Designing a nanobody against a hemerythrin-like protein

The target is a hemerythrin-like domain-containing protein from the Sinorhizobium/Ensifer group of bacteria. The binding site lies on two helical stretches and the loop between them.

Target sequence: MQQQFSEHHELGQAYRELLSLCDRLETLADSIPRRIDLTSCRVIMTELPEKLRRVHALEEKILFPAVEDRRATDDRDALIARLRAEHDQDERAAAELVHVLKAVLDNRASLSWDAIGYMLRGFFETVRRHVATERLLLWRHA

Starting nanobody (VHH) sequence: QVQLQESGGGLVQAGGSLRLSCAASGSTVSGNIVGWYRQAPGKQREFVAISFSVGTAYAGSVKGRFTISRDNAKNTVYLQMNSLEPEDTAVYYCNVMKVSGDYWGQGTQVTVSA

Predicted complex (target, then binder):
Amino acid sequence: MQQQFSEHHELGQAYRELLSLCDRLETLADSIPRRIDLTSCRVIMTELPEKLRRVHALEEKILFPAVEDRRATDDRDALIARLRAEHDQDERAAAELVHVLKAVLDNRASLSWDAIGYMLRGFFETVRRHVATERLLLWRHA
Amino acid sequence: QVQLQESGGGLVQAGGSLRLSCAASGSTVSGNIVGWYRQAPGKQREFVAISFSVGTAYAGSVKGRFTISRDNAKNTVYLQMNSLEPEDTAVYYCNVMKVSGDYWGQGTQVTVSA
């Protein structure tokens, strides 16, 4: 009971930190190609993969067992498999973003600014949607 | 060594359709950022479509008419082009972006007659 409350608080903090990075991504996407905030690029490259993996690890520790306890076996297995696939997909997308941002910082990016902008928006919109859905699941199963 | 070969270009009347293919060797298309670009005579190469881990995106001028897709079993990227317009006339290039660098095909000509 007390450990579970502490873990939900830790997950809430992790969500806020990840959503703050999504806000940085949105600001970056709104500013290119006119301006490139190098500090924000470095913060995103440094923090995004780690903070995303932390959210996913906490969700897998806290949320997935709660979902397993409350659903029929087949529905449970399908939902958990989908959530794990989304975690894997988002982590690969974060790695893609970091690679692209590194190329931008090294002045060797070959993708057009339009393509970079679409990648940035696709990523933060996807993460925001996933966080919102998983927070609702956590609320219903906690 | 990564090699990309485009095919499927040709001459088509306005309103028609073409499907471009890009066969890859020396690397997989799965797990990489892939895209299509085009270059009309006297113009700079321009973005057409991209496929990445969380989605696809299109230039505004082709959105709703063109669709990028992949067939991982055939190691091939596709561009389905519908409702073609004379302004779509260009050489179309396939692109694969890897950590080791960007790779481009030789291009395939698409010509849309009025």

Numbering runs sequentially along each chain and follows no antibody scheme. On the target, the site spans Q89 to V100, loop residues S110 to S112, and D114 to T126. All structures and outcomes are computed rather than measured, with each effect judged by comparing modelled interfaces. Each mutant is made from and compared with the baseline, the best design so far.

What does V54L do in the binder's CDR2? The mutant ranks higher and becomes the baseline. Valine touches target Q89 and A93, while leucine also reaches F123 and T126 on the other helical stretch. That extra nonpolar contact seems to outweigh the loss of contacts from binder M97 and K98 to target H99.

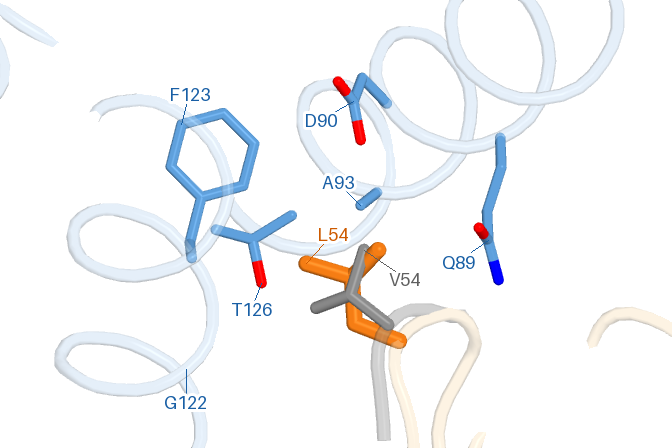
V54L is shown with target Q89, A93, F123 and T126, with the old side chain gray, the new one orange and target residues blue. These views use one predicted model apiece and draw its polar contacts as dashes; the text follows the consensus of the predictions, so the two can differ.

How does S53D fare next door? Predicted affinity decreases. Serine hydrogen-bonds to target E96 through its side chain, and to Q89 and E96 through its backbone. The mutant has no reliable modelled position, but repulsion between aspartate and E96 is a plausible cause.

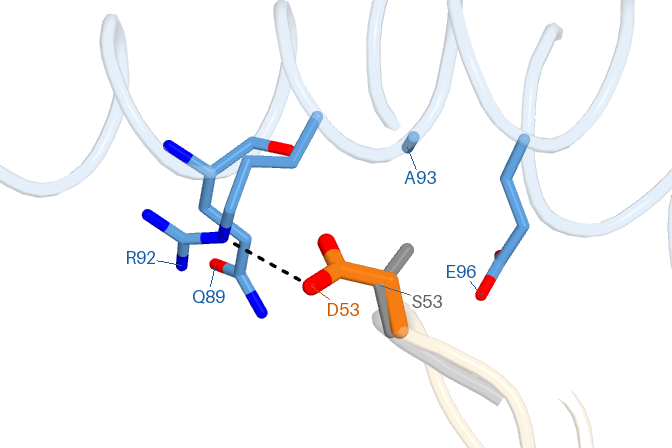
S53D is shown with target Q89, R92, A93 and E96.

What about F52R, also in CDR2? It ranks far lower. Phenylalanine rests against target M119, whereas the arginine mutant cannot be placed with confidence. A charged group probably suits this nonpolar spot poorly.

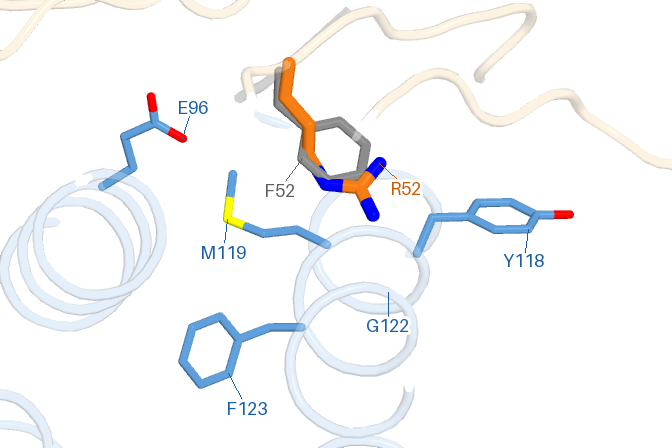
F52R is shown with target E96, Y118, M119 and F123.

How does S53L compare with the baseline? Predicted affinity increases, and the swap is kept. Leucine retains only the backbone hydrogen bond to target E96 but lies against R92 and A93. Binder F47 also gains contact with target S112, and binder I50 with target L111. Covering the helix surface appears more useful than serine's extra hydrogen bonds.

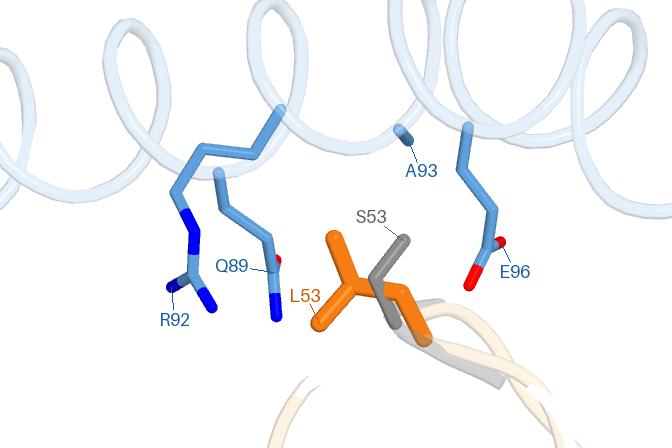
S53L is shown with target Q89, R92, A93 and E96.

What follows from A57G, further along CDR2? The mutant ranks far higher and becomes the baseline. Alanine sits against target Y118, which glycine only grazes, and binder L53 gains contact with target Q89. These small changes hardly explain so large an effect, though glycine's size and flexibility may let the loop settle better.

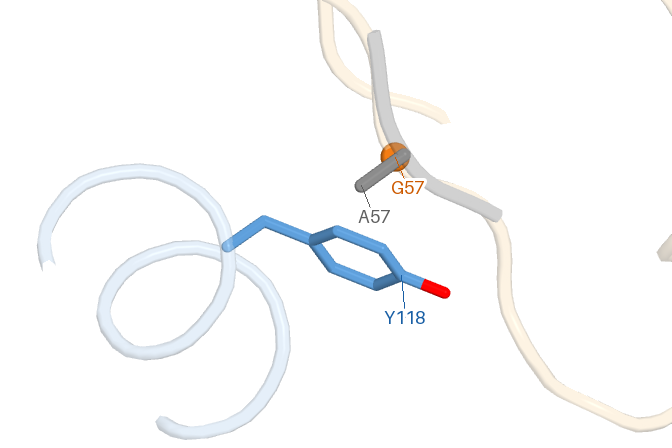
A57G is shown with target Y118.

What happens when N95L and D102S enter CDR3 together? Predicted affinity increases, and both are carried forward. Binder position 95 only brushes target L111 before and after. Serine at 102 keeps a hydrogen bond to target S110 without aspartate's packing. In the binder's framework, Y37 now touches and hydrogen-bonds to target S112, while F47 loses that contact. Neither swap can be credited alone.

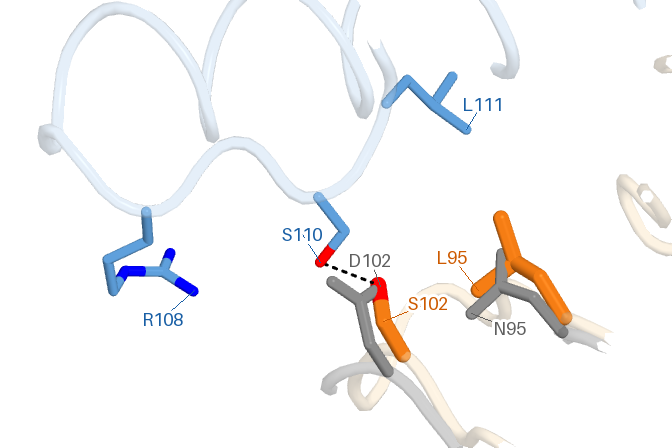
N95L and D102S are shown with target R108, S110 and L111.

Where does F52Q rank? It ranks far lower. In the current baseline, phenylalanine contacts target Y118 and M119, but glutamine keeps only M119. A flexible polar side chain seems a poor substitute for the broad, nonpolar ring.

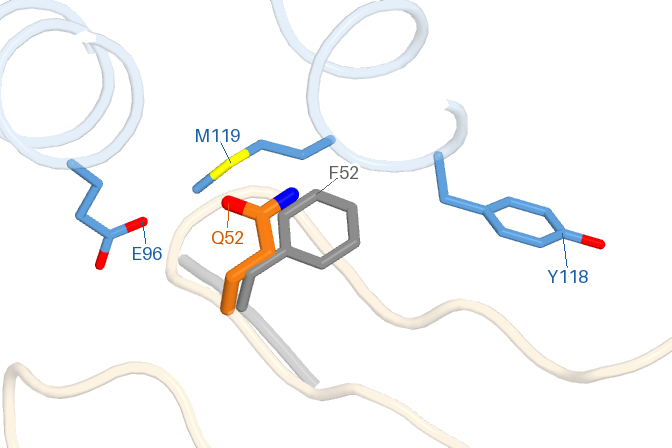
F52Q is shown with target E96, Y118 and M119.

What is the effect of L54M? Predicted affinity decreases. Methionine keeps leucine's contacts with target A93, F123 and T126 but trades Q89 for D90. Both side chains are hydrophobic, so the cost may lie in methionine's shape or greater flexibility.

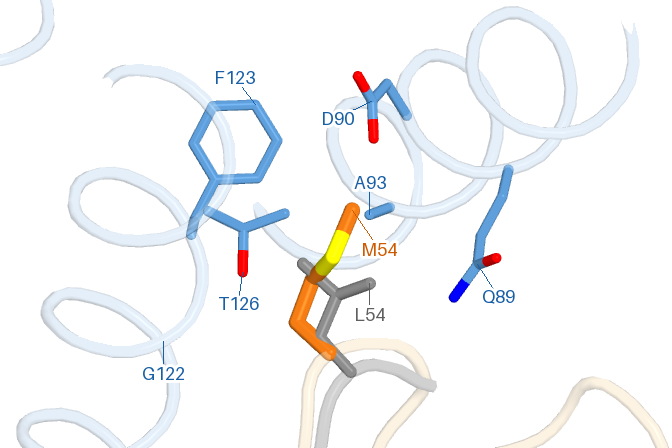
L54M is shown with target Q89, D90, A93, F123 and T126.

How do F52W and S102D fare as a pair? They rank far lower. Tryptophan keeps target M119 and adds A93, G122 and F123 but loses Y118, and binder L53 loses its backbone hydrogen bond to target E96. Aspartate keeps the hydrogen bond to target S110 and regains packing there. The larger ring may displace CDR2, although the two swaps are not tested separately.

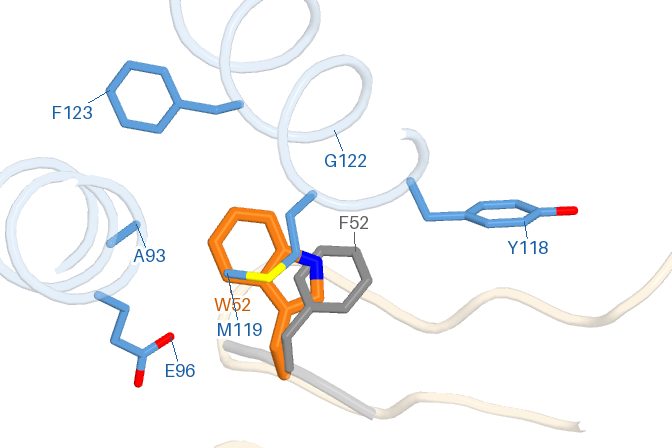
F52W is shown with target A93, E96, Y118, M119, G122 and F123.

What does L54I, a swap between isomers, do? Predicted affinity decreases sharply. Isoleucine keeps target Q89, A93 and T126 but misses F123. Binder F52 gains target E96 and A115, while binder I33 loses target M119 and binder I50 loses target L111. Isoleucine and valine both branch next to the backbone and both miss F123, suggesting that leucine's more distant branch provides the reach.

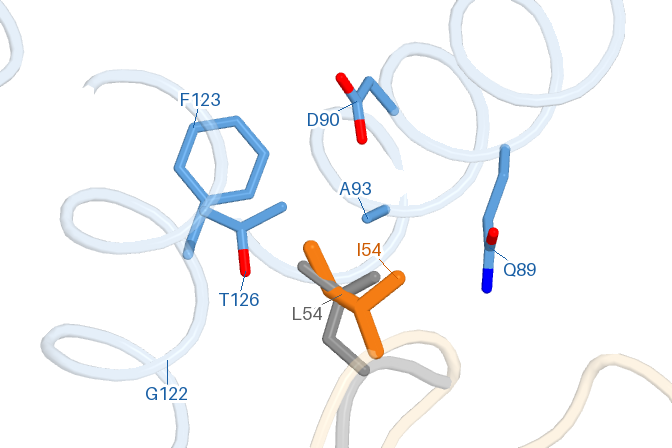
L54I is shown with target Q89, A93, F123 and T126.

What about I33W in CDR1 with K98Q in CDR3? This mutant ranks far lower. In the baseline, binder I33 touches target E96 and M119, and the backbone of binder K98 again hydrogen-bonds to target H99. The mutant's placement is too uncertain to give contacts. Tryptophan may crowd the interface, but its share of the effect is unknown.

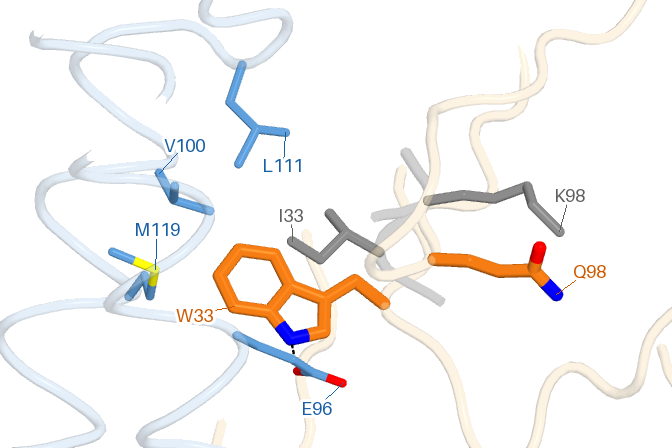
I33W and K98Q are shown with target E96, V100, L111 and M119.

How does L54I combined with G57R turn out? Predicted affinity decreases greatly. In the baseline, leucine bridges the helical stretches and glycine skims target Y118, but no dependable arrangement emerges for the mutant. L54I alone already ranks far lower, so this says little about arginine.

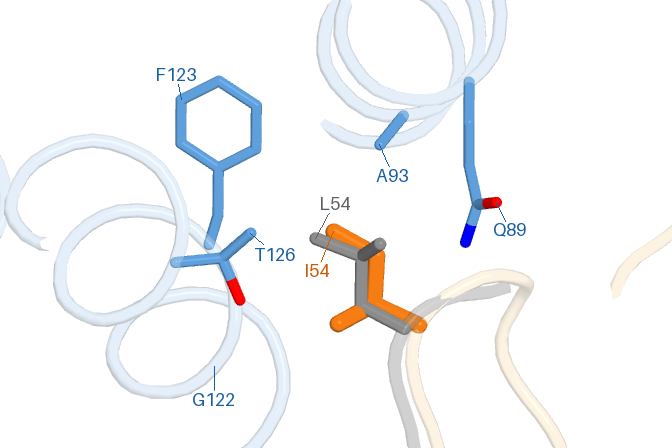
L54I is shown with target Q89, A93, G122, F123 and T126.

What does I33D do in CDR1? The design ranks far lower. Isoleucine lies against target E96 and M119, and the mutant's own contacts are uncertain. Aspartate would remove nonpolar surface beside M119 and put a negative charge near E96, either of which could explain the drop.

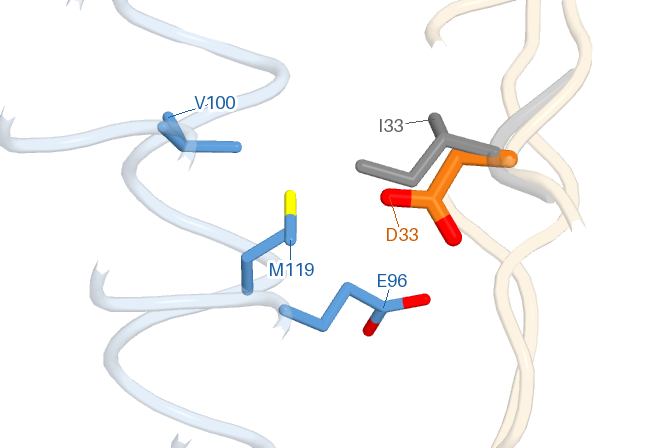
I33D is laid onto the earlier design's pose, with target E96, V100 and M119.

How does the charge reversal K98D fare in CDR3? Predicted affinity is essentially unchanged, and the baseline keeps lysine. Both residues hydrogen-bond to target H99 through the backbone, which probably explains why the side chain matters little.

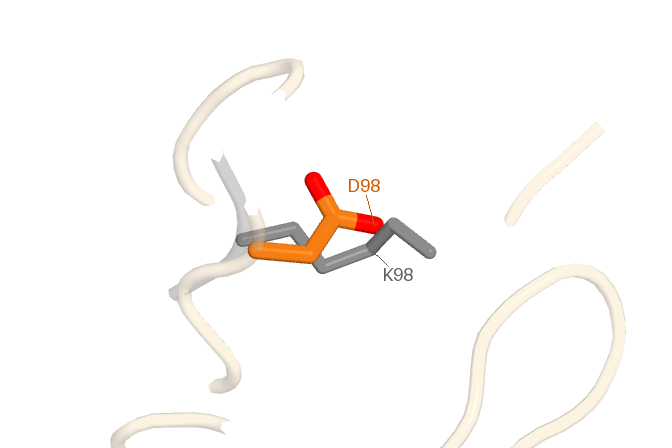
K98D is shown with no target residue close enough to draw.

What comes of adding a hydroxyl group with F52Y? The mutant ranks lower. Tyrosine keeps the contacts with target Y118 and M119 and adds a hydrogen bond to the Y118 backbone, while binder I33 gains target L111. These gains do not explain the result, though burying the hydroxyl may cost more than its bond returns.

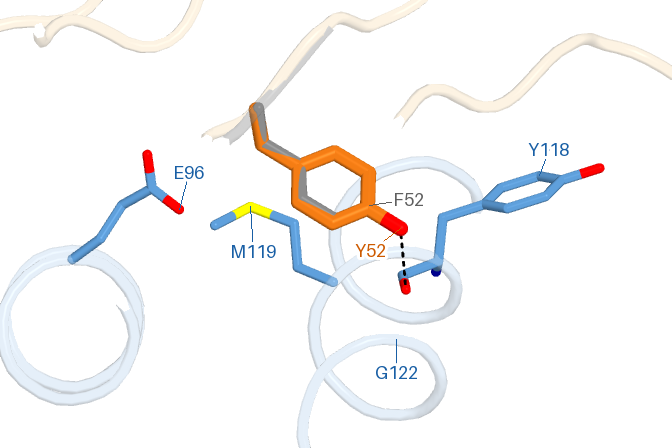
F52Y is shown with target E96, Y118, M119 and G122.

What happens with L54V in CDR2 and G101S in CDR3? Predicted affinity decreases steeply, and the modelled complex is unreliable. Binder G101 has no consistent target contact, while valine reverses the swap that reached target F123 and T126. That reversal probably contributes, but serine may also alter CDR3.

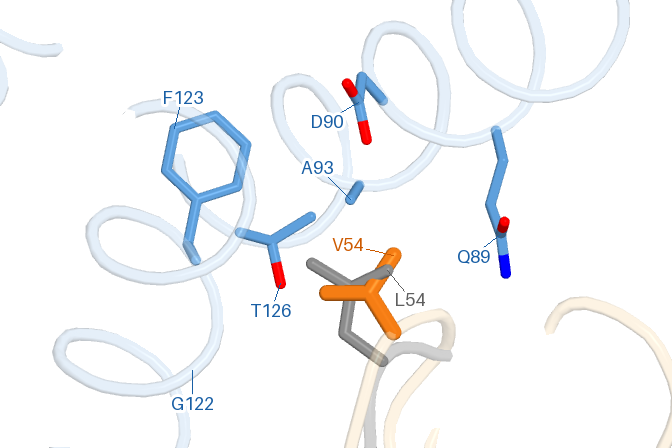
L54V is shown with target Q89, A93, F123 and T126.

The best design overall carries S53L, V54L, A57G, N95L and D102S. It ranks far higher than the start, and its interface is predicted with confidence.

Final sequence: QVQLQESGGGLVQAGGSLRLSCAASGSTVSGNIVGWYRQAPGKQREFVAISFLLGTGYAGSVKGRFTISRDNAKNTVYLQMNSLEPEDTAVYYCLVMKVSGSYWGQGTQVTVSA

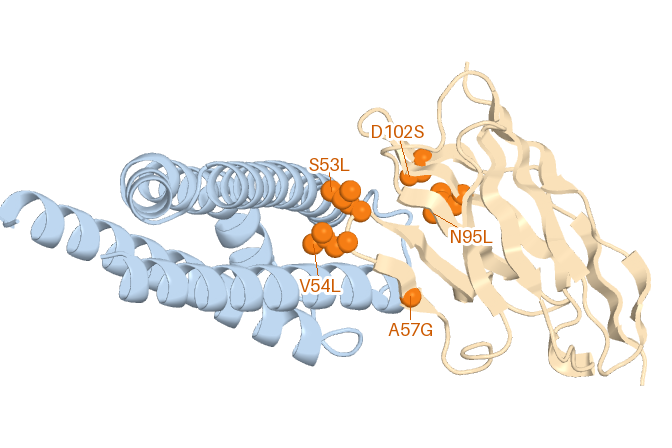
The final complex is shown with the target pale blue, the binder pale orange and the side chains that differ from the start as orange spheres.

Against this target, the predictions favor a CDR2 with closely fitting nonpolar side chains. Binder F52 covers target Y118 and M119. Binder L53 lies along target Q89, R92 and A93, with its backbone bonded to E96, and binder L54 bridges target Q89 and A93 to F123 and T126. Glycine is strongly preferred to alanine at binder position 57.

Around this core, binder I33, F47, I50 and M97 supply further nonpolar contact, while binder Y37, Y58, K98 and S102 hydrogen-bond to target S112, Y118, H99 and S110, respectively. Binder L95 and S102 are supported only as a pair, and position 98 tolerates either charge.

On the binder, the predictions argue against aspartate at 33 or 53 near target E96, charged or polar replacements at 52, and valine, isoleucine or methionine at 54. Tryptophan at 33 or 52 is also suspect, though each appears only alongside another swap.